Researcher: How does a nanobody grip a largely helical surface where charged side chains, which favor water, lie beside tyrosine rings? The target is an HTH rpiR-type domain-containing protein from Lachnospiraceae, possibly just one domain.

Target: MLLEKLQEHKNFTAHEKDVAEYILSHLDQISELSAGELAKASYTSKATVVRLSQKLGLNGFQDLKITLTAEINQKSGSINCLQTSR

Starting nanobody: QVQLQESGGGLVQPGGSLRLSCAASGDISNALNMGWYRQAPGHQRELVAVKYSSGNTKYTESVKGRFTISRDNARKMVYLQMNSLKPEDTAVYYCNALILGPYGGGRRLFEYWGQGTQVTVSS

In silico complex, binder last:
């Protein structure tokens, strides 16, 4: 799962860890950021964002955003704790 | 529009302390990052410290353990406490904010800068 890989930081450089931590703490905003904007906000480079995406087995940051969104939606579709109050 | 205004710079001896303040005006409800950069003569401007909206912080290596950033969202302030100052900390310090614009197709990340405040560490 992409979320688990972002949390594990397996074989990440320090800058790749910074990008991963930023993504995890800003999940609701990532879809609105370009790779350049993510790099700027996490104080890394666009190349770092691309390399992190490649380490995750993805084809760049757009693919990361699509895959992450699908994973979040898949978990929500299983009727989780957010729906238990009904 | 957002405006940023620094204060608290000055002349201090090595080993001394200063506290920089940055007052923000305008709508900062979507500020993702607020922090500090510095620029010494003949050098590129560099990040010093940032406080994310998540509460996480990042520091450049040369200031870790000596500088502390804090953020008061209610008062629209960000602070940089600088302890154990060294001559190499001499620079103009700039407040910086990264703010995500309103919802919609034209949503953008906007960057704002203060005017800068001089910090001089010299005997």
């Amino acid at each position: 799962m992409l979320l688990e890989k972002l949390q594990e930081h397996k074989n990440f450089t320090a800058h790749e860890k910074d990008v991963a931590e930023y993504i995890l703490s800003h999940l609701d905003q990532i879809s609105e950021l370009s790779a350049g904007e993510l790099a700027k906000a996490s104080y890394t480079s666009k190349a770092t964002v691309v390399r992190l995406s490649q380490k995750l087995g993805l084809n760049g940051f757009q693919d990361l955003k699509i895959t992450l969104t699908a994973e979040i939606n898949q978990k929500s579709g299983s009727i989780n704790c957010l729906q238990t109050s009904r | 529009q957002v405006q940023l205004q620094e204060s608290g710079g000055g002349l201090v001896q090595p080993g001394g302390s200063l506290r920089l303040s940055c007052a923000a005006s305008g709508d900062i409800s979507n500020a993702l990052n607020m922090g500090w950069y510095r620029q010494a003569p003949g050098h590129q401007r560099e990040l010093v410290a940032v406080k994310y909206s998540s509460g996480n912080t990042k520091y450049t290596e040369s200031v870790k353990g000596r500088f502390t950033i804090s953020r008061d969202n209610a008062r629209k302030m960000v602070y940089l406490q600088m302890n154990s100052l060294k001559p190499e900390d001499t620079a103009v310090y700039y407040c910086n904010a990264l703010i995500l614009g309103p919802y919609g197709g034209g949503r953008r990340l906007f960057e704002y800068w203060g005017q800068g405040t001089q910090v001089t560490v010299s005997s």

Modeller: The structures and binding effects here are model predictions, so experiments might disagree. Numbering is sequential along each chain, with no antibody scheme. Each mutant is built on the running best and compared with it.

Researcher: In the binder, CDR2's Ser53 hydrogen-bonds to target His26, and CDR3's Leu98 rests against target Lys40 and Ala41. Is binding lower or higher after serine 53 to glutamine and leucine 98 to serine?

Modeller: Much lower, by prediction, and no reliable pose emerges. Serine may be too small and polar to replace leucine's packing, though either substitution could be responsible.

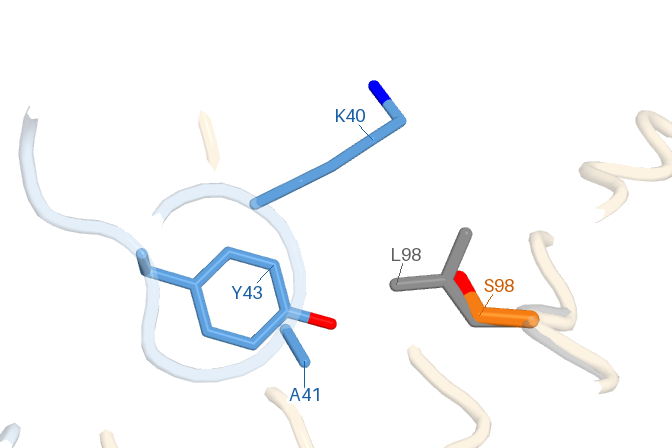
Leucine 98 to serine, overlaid on the earlier pose, with the old side chain gray, the new orange, and target Lys40, Ala41 and Tyr43 blue. These views use one predicted model apiece and draw its polar contacts as dashes; the discussion ignores those that don't recur across predictions.

Researcher: CDR2's Ser54 grazes target Ser25 and His26; CDR3's Leu109 lies against target Glu37 and makes a backbone hydrogen bond to it. Will the target be bound less tightly after serine 54 to glutamine and leucine 109 to histidine?

Modeller: Yes, far less tightly in the model. The new contacts are uncertain, but a polar ring may fit poorly where leucine sat.

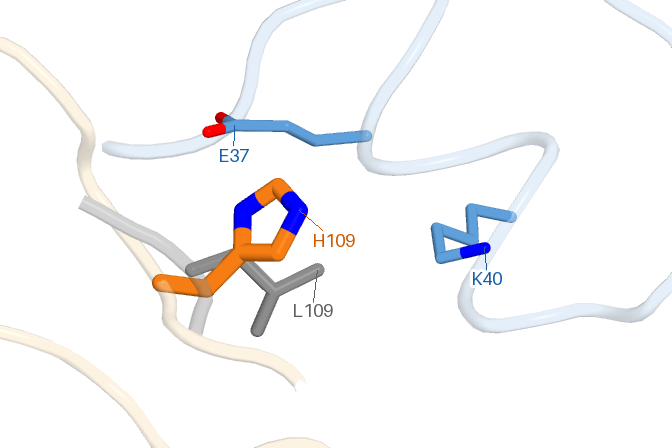
Leucine 109 to histidine, overlaid on the earlier pose, with target Glu37 and Lys40.

Researcher: CDR2's Lys58 forms a salt bridge with target Asp18. What is the verdict on lysine 58 to tyrosine, with leucine 109 to isoleucine beside target Glu37?

Modeller: Much looser, as computed, with no dependable placement. Tyrosine cannot supply the positive charge, and isoleucine's branching might disturb the backbone bond.

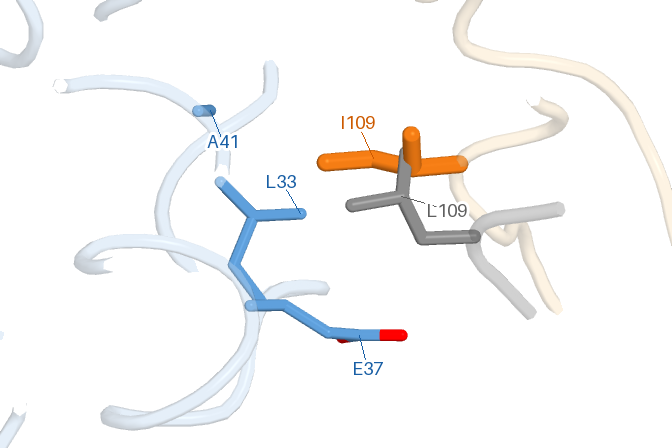
Leucine 109 to isoleucine, with target Leu33, Glu37 and Ala41.

Researcher: CDR1's Asn33 hydrogen-bonds to target Tyr43 and the Ala41 backbone; CDR3's Tyr103 brushes target Glu32. Would asparagine 33 to leucine and tyrosine 103 to arginine make the binder better?

Modeller: Probably not; its prediction is worse. The pose is unresolved, but leucine's side chain cannot hydrogen-bond, which may explain the loss.

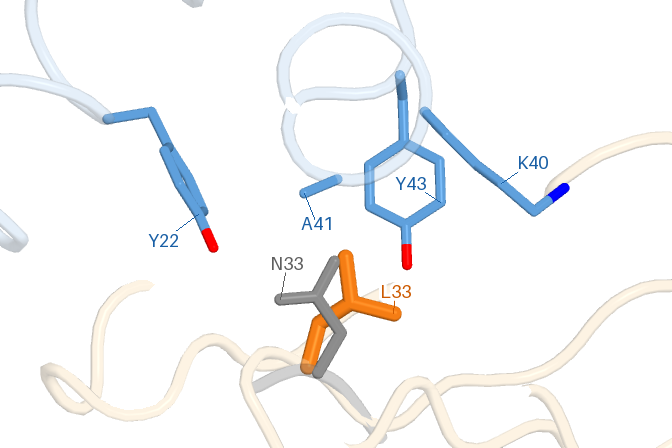
Asparagine 33 to leucine, overlaid on the earlier pose, with target Ala41 and Tyr43.

Researcher: CDR2's Val50 contacts target Tyr43. Does valine 50 to leucine hurt binding, together with leucine 98 to alanine beside target Lys40 and Ala41?

Modeller: Yes, predicted binding suffers badly, leaving no trustworthy pose. Crowding at 50 or a cavity at 98 could account for it.

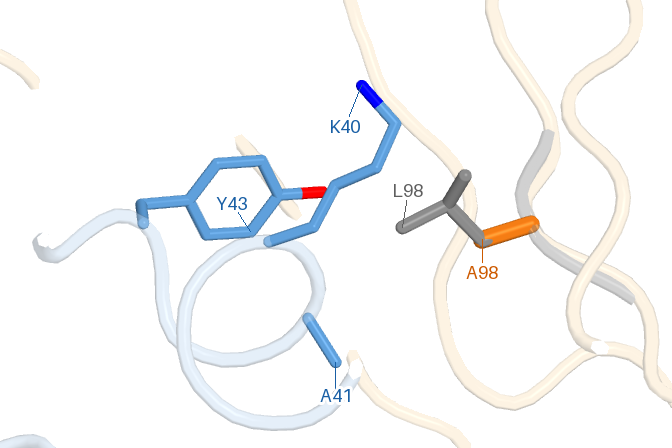
Leucine 98 to alanine, overlaid on the earlier pose, with target Lys40, Ala41 and Tyr43.

Researcher: In CDR2, Tyr52 nestles against target Tyr22, His26 and Tyr43, while Asn56 skims target Ser25. Is binding lower or higher after tyrosine 52 to methionine and asparagine 56 to leucine?

Modeller: Higher in the model, so this becomes the running best. Met52 keeps those aromatic partners, Leu56 grazes target Glu21 and Ser25, and binder Ser54 settles against target His26. Flexible methionine may fit better among the rings, though the substitutions' effects are not separated.

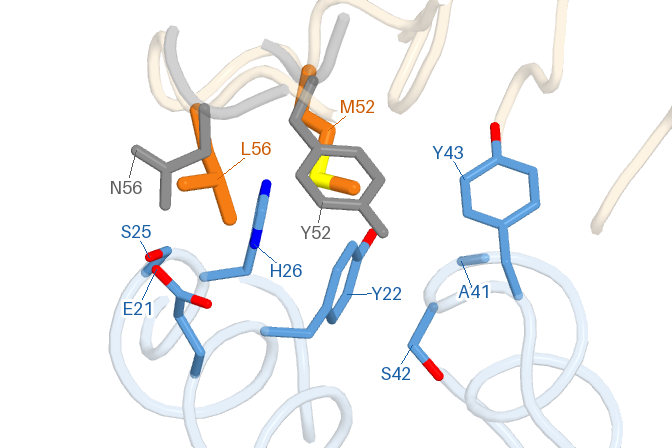
Tyrosine 52 to methionine and asparagine 56 to leucine, with target Glu21, Tyr22, Ser25, His26 and Tyr43.

Researcher: Binder Ser53 now only brushes target His26 and Gln29; CDR3's Leu100 leans on target Glu32. Will the target be held less tightly after serine 53 to glycine and leucine 100 to tyrosine?

Modeller: Yes, less tightly, by prediction. Gly53 grazes target His26, while Tyr100 contacts target Glu32 and Leu33 and hydrogen-bonds to the Glu32 backbone. Those added contacts don't explain the decline.

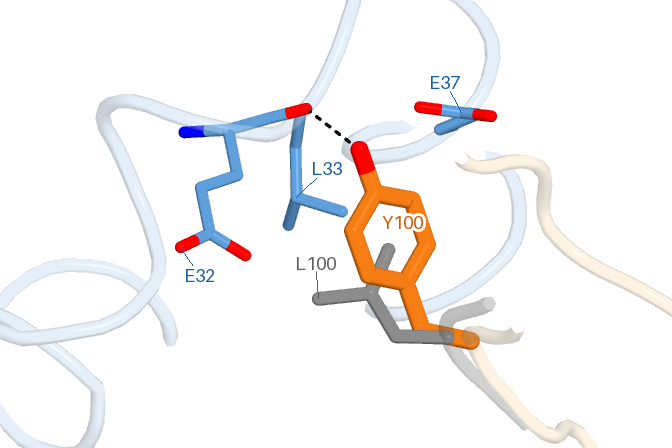
Leucine 100 to tyrosine, with target Glu32, Leu33 and Glu37.

Researcher: In CDR3, Arg108 makes a backbone hydrogen bond to target Glu37, and Glu111 a salt bridge with target Lys40. Arginine 108 to asparagine with glutamate 111 to valine: tighter, looser or the same?

Modeller: Far looser, as modelled, with no convincing pose. Removing the charge that pairs with Lys40 is a plausible cause.

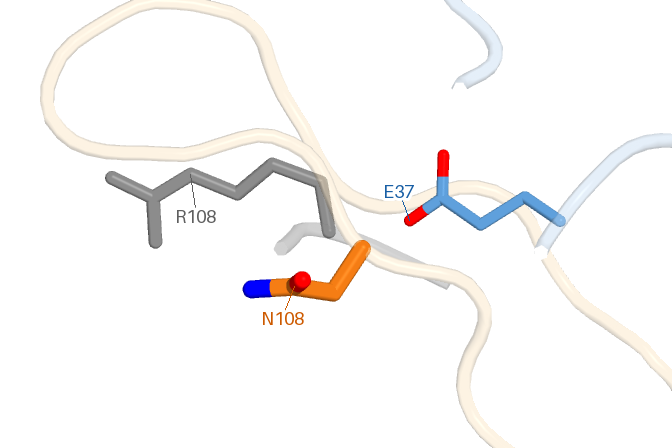
Arginine 108 to asparagine, with target Glu37.

Researcher: CDR3's Gly101 has no lasting target contact, and its Arg107 currently just reaches target Glu37. Would glycine 101 to glutamate and arginine 107 to proline improve the binder?

Modeller: Probably, yes; the predicted gain is large, and both enter the running best. Pro107 sits against target Glu32, while Glu101 finds no steady partner. Losing glycine or gaining proline might stiffen the loop; the contacts alone explain little.

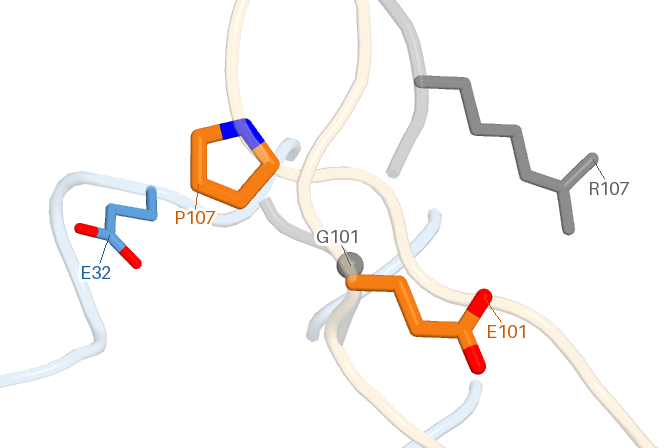
Glycine 101 to glutamate and arginine 107 to proline, with target Glu32 and the old binder overlaid on the new pose.

Researcher: CDR1's Leu32 lightly touches target Tyr22, His26, Gln29 and Leu33; binder Glu111 lies along target Lys40, pairing with its charge. Do leucine 32 to threonine and glutamate 111 to aspartate hurt binding?

Modeller: Yes, severely, in the prediction. Thr32 hydrogen-bonds to target Tyr22, and Asp111 keeps the salt bridge but loses the packing. Length may matter at 111, or nonpolar bulk at 32.

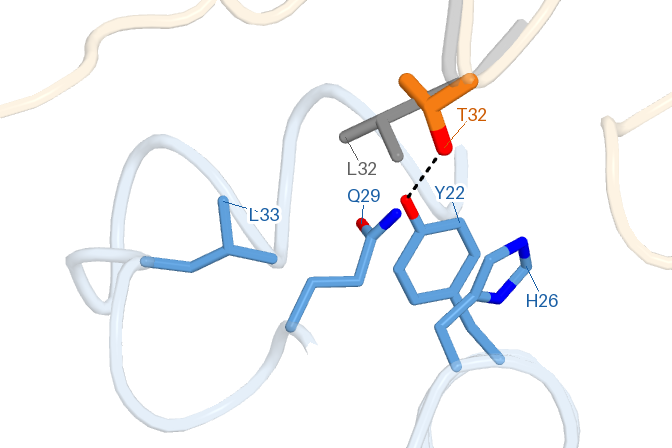
Leucine 32 to threonine, with target Tyr22, His26, Gln29 and Leu33.

Researcher: Binder Leu56 now rests on target Glu21 and Ser25, and binder Leu109 still holds target Glu37. Is binding lower or higher after leucine 56 to isoleucine and leucine 109 to glutamate?

Modeller: Much lower, as computed. The pose is uncertain, but Glu37 would likely repel another carboxylate.

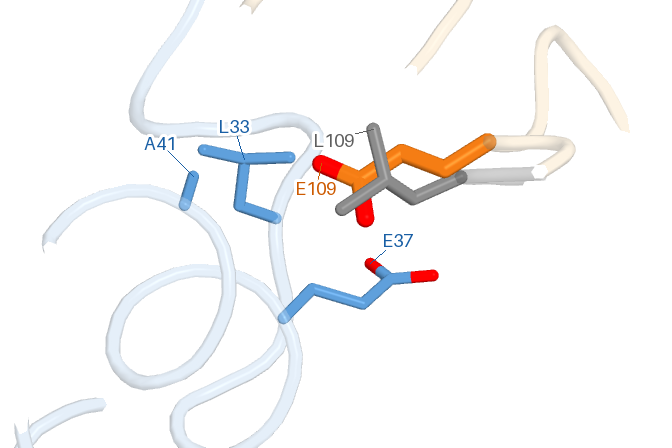
Leucine 109 to glutamate, overlaid on the earlier pose, with target Leu33, Glu37 and Ala41.

Researcher: Binder Ser53 again hydrogen-bonds to target His26, and binder Pro107 contacts target Glu32. Will the target be bound less tightly after serine 53 to methionine and proline 107 to arginine?

Modeller: No, more tightly, by prediction, making this the running best. Met53 trades the hydrogen bond for packing against target Gln29. The restored Arg107 lies against Glu32 and adds a salt bridge. Either could supply the gain.

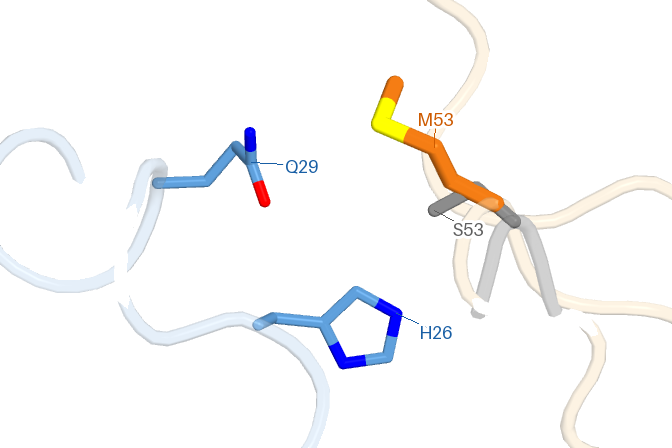
Serine 53 to methionine, with target His26 and Gln29.

Researcher: Binder Leu32 now presses against target Gln29 and Leu33. What is the verdict on leucine 32 to valine, with arginine 107 to histidine at that salt bridge?

Modeller: Much looser in the model. Val32 only skims target Tyr22 and Gln29; His107 contacts and hydrogen-bonds to target Glu32 without a salt bridge. Shorter reach and lost charge probably contribute.

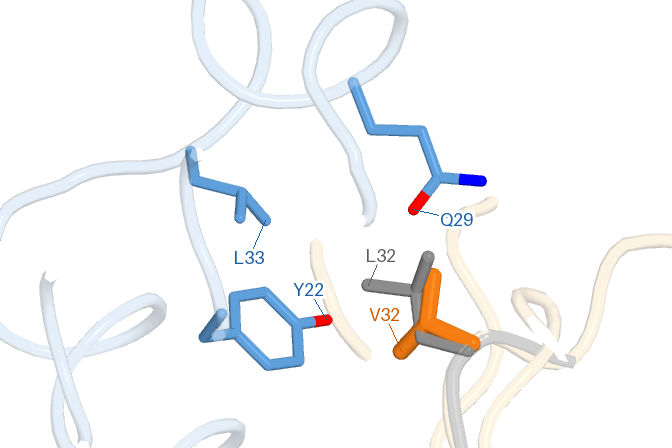
Leucine 32 to valine, with target Tyr22, Gln29 and Leu33.

Researcher: From those same Leu32 and Arg107 contacts, would leucine 32 to isoleucine and arginine 107 to glutamate make the binder better?

Modeller: Probably not; it is predicted to be worse. Ile32 fits against target Tyr22 and Gln29, but Glu107 sits near target Glu32, suggesting repulsion.

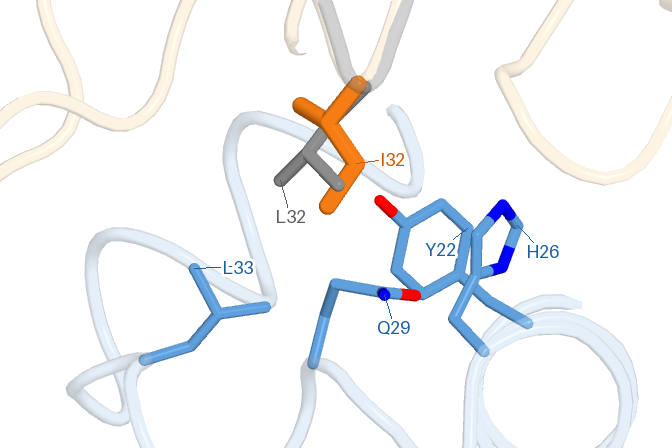
Leucine 32 to isoleucine, with target Tyr22, His26, Gln29 and Leu33.

Researcher: Binder Ser54 tucks against target Ser25 and His26, hydrogen-bonding to the latter. Does serine 54 to aspartate hurt binding, together with glutamate 111 to arginine at the bridge to target Lys40?

Modeller: Yes, computed binding falls sharply, with no reliable pose. Arginine would face another positive charge, and aspartate may be costly to bury.

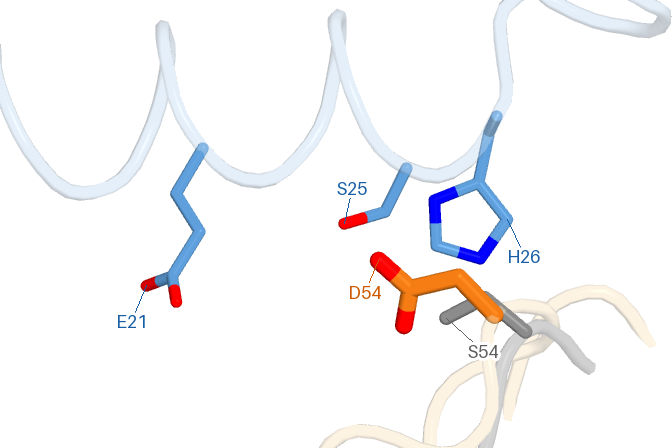
Serine 54 to aspartate, overlaid on the earlier pose, with target Glu21, Ser25 and His26.

Researcher: Binder Met52 meets target Tyr22, His26 and Tyr43, and binder Met53 meets target Gln29. Is binding lower or higher after methionine 52 to leucine and methionine 53 to glutamine?

Modeller: Far lower, by prediction. Leu52 retains only Tyr22, Gln53 merely brushes His26 and Gln29, and binder Ser54 loses its hold on His26. Branched leucine seemingly cannot span the rings, though glutamine may share the blame.

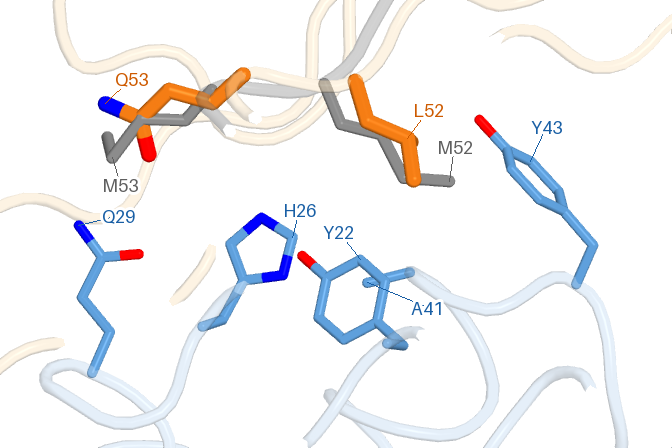
Methionine 52 to leucine and methionine 53 to glutamine, with target Tyr22, His26, Gln29 and Tyr43.

Researcher: Binder Leu32 touches target Gln29 and Leu33, and binder Val50 touches target Tyr43. Leucine 32 to methionine with valine 50 to isoleucine: tighter, looser or the same?

Modeller: About the same, as modelled, so the running best stands. Met32 contacts target Tyr22, His26 and Gln29, Ile50 keeps Tyr43, and binder Asn33 gains a hydrogen bond to Tyr22. One nonpolar fit apparently replaces another.

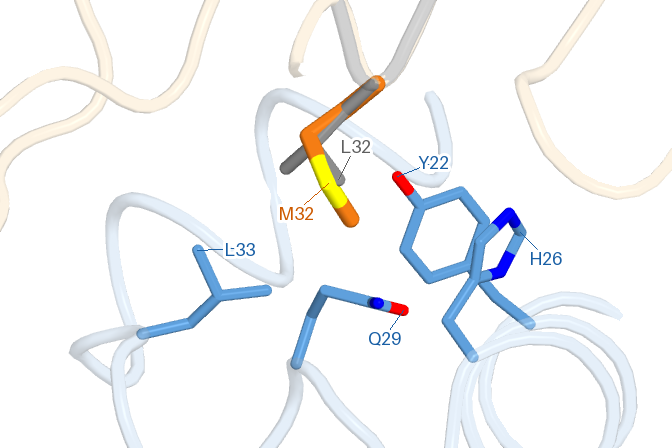
Leucine 32 to methionine, with target Tyr22, His26, Gln29 and Leu33.

Researcher: Which design is best overall?

Modeller: The one carrying Met52, Met53, Leu56 and Glu101. It is predicted to be far better than the start, with a confidently modelled interface.

Its sequence: QVQLQESGGGLVQPGGSLRLSCAASGDISNALNMGWYRQAPGHQRELVAVKMMSGLTKYTESVKGRFTISRDNARKMVYLQMNSLKPEDTAVYYCNALILEPYGGGRRLFEYWGQGTQVTVSS

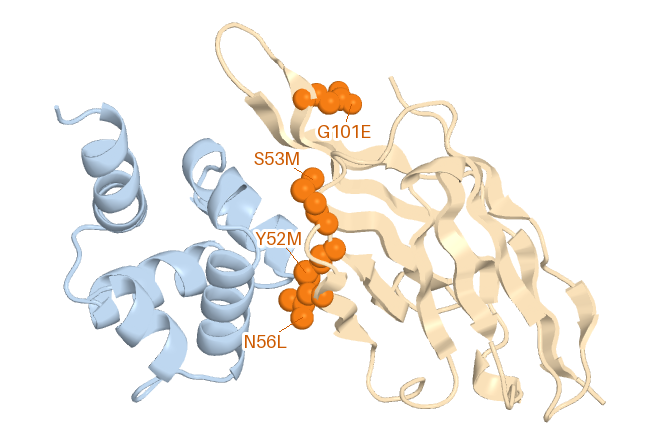
The final complex, with the target pale blue, the binder pale orange, and side chains that differ from the start as orange spheres.

Researcher: What does this target want from a binder?

Modeller: The substitutions come in pairs, so individual preferences are inferences. Around target Tyr22, His26, Gln29 and Tyr43, the predictions favor flexible methionines at binder positions 52 and 53, nonpolar side chains at 32, 50 and 56, and hydrogen bonds from binder Asn33 and Ser54.

They also favor opposite charges: binder Lys58, Arg107 and Glu111 facing target Asp18, Glu32 and Lys40, respectively, although proline also serves at 107. Binder leucines 98, 100 and 109 supply packing. Avoid placing like charges together, shortening 98 or 111, or making 109 polar.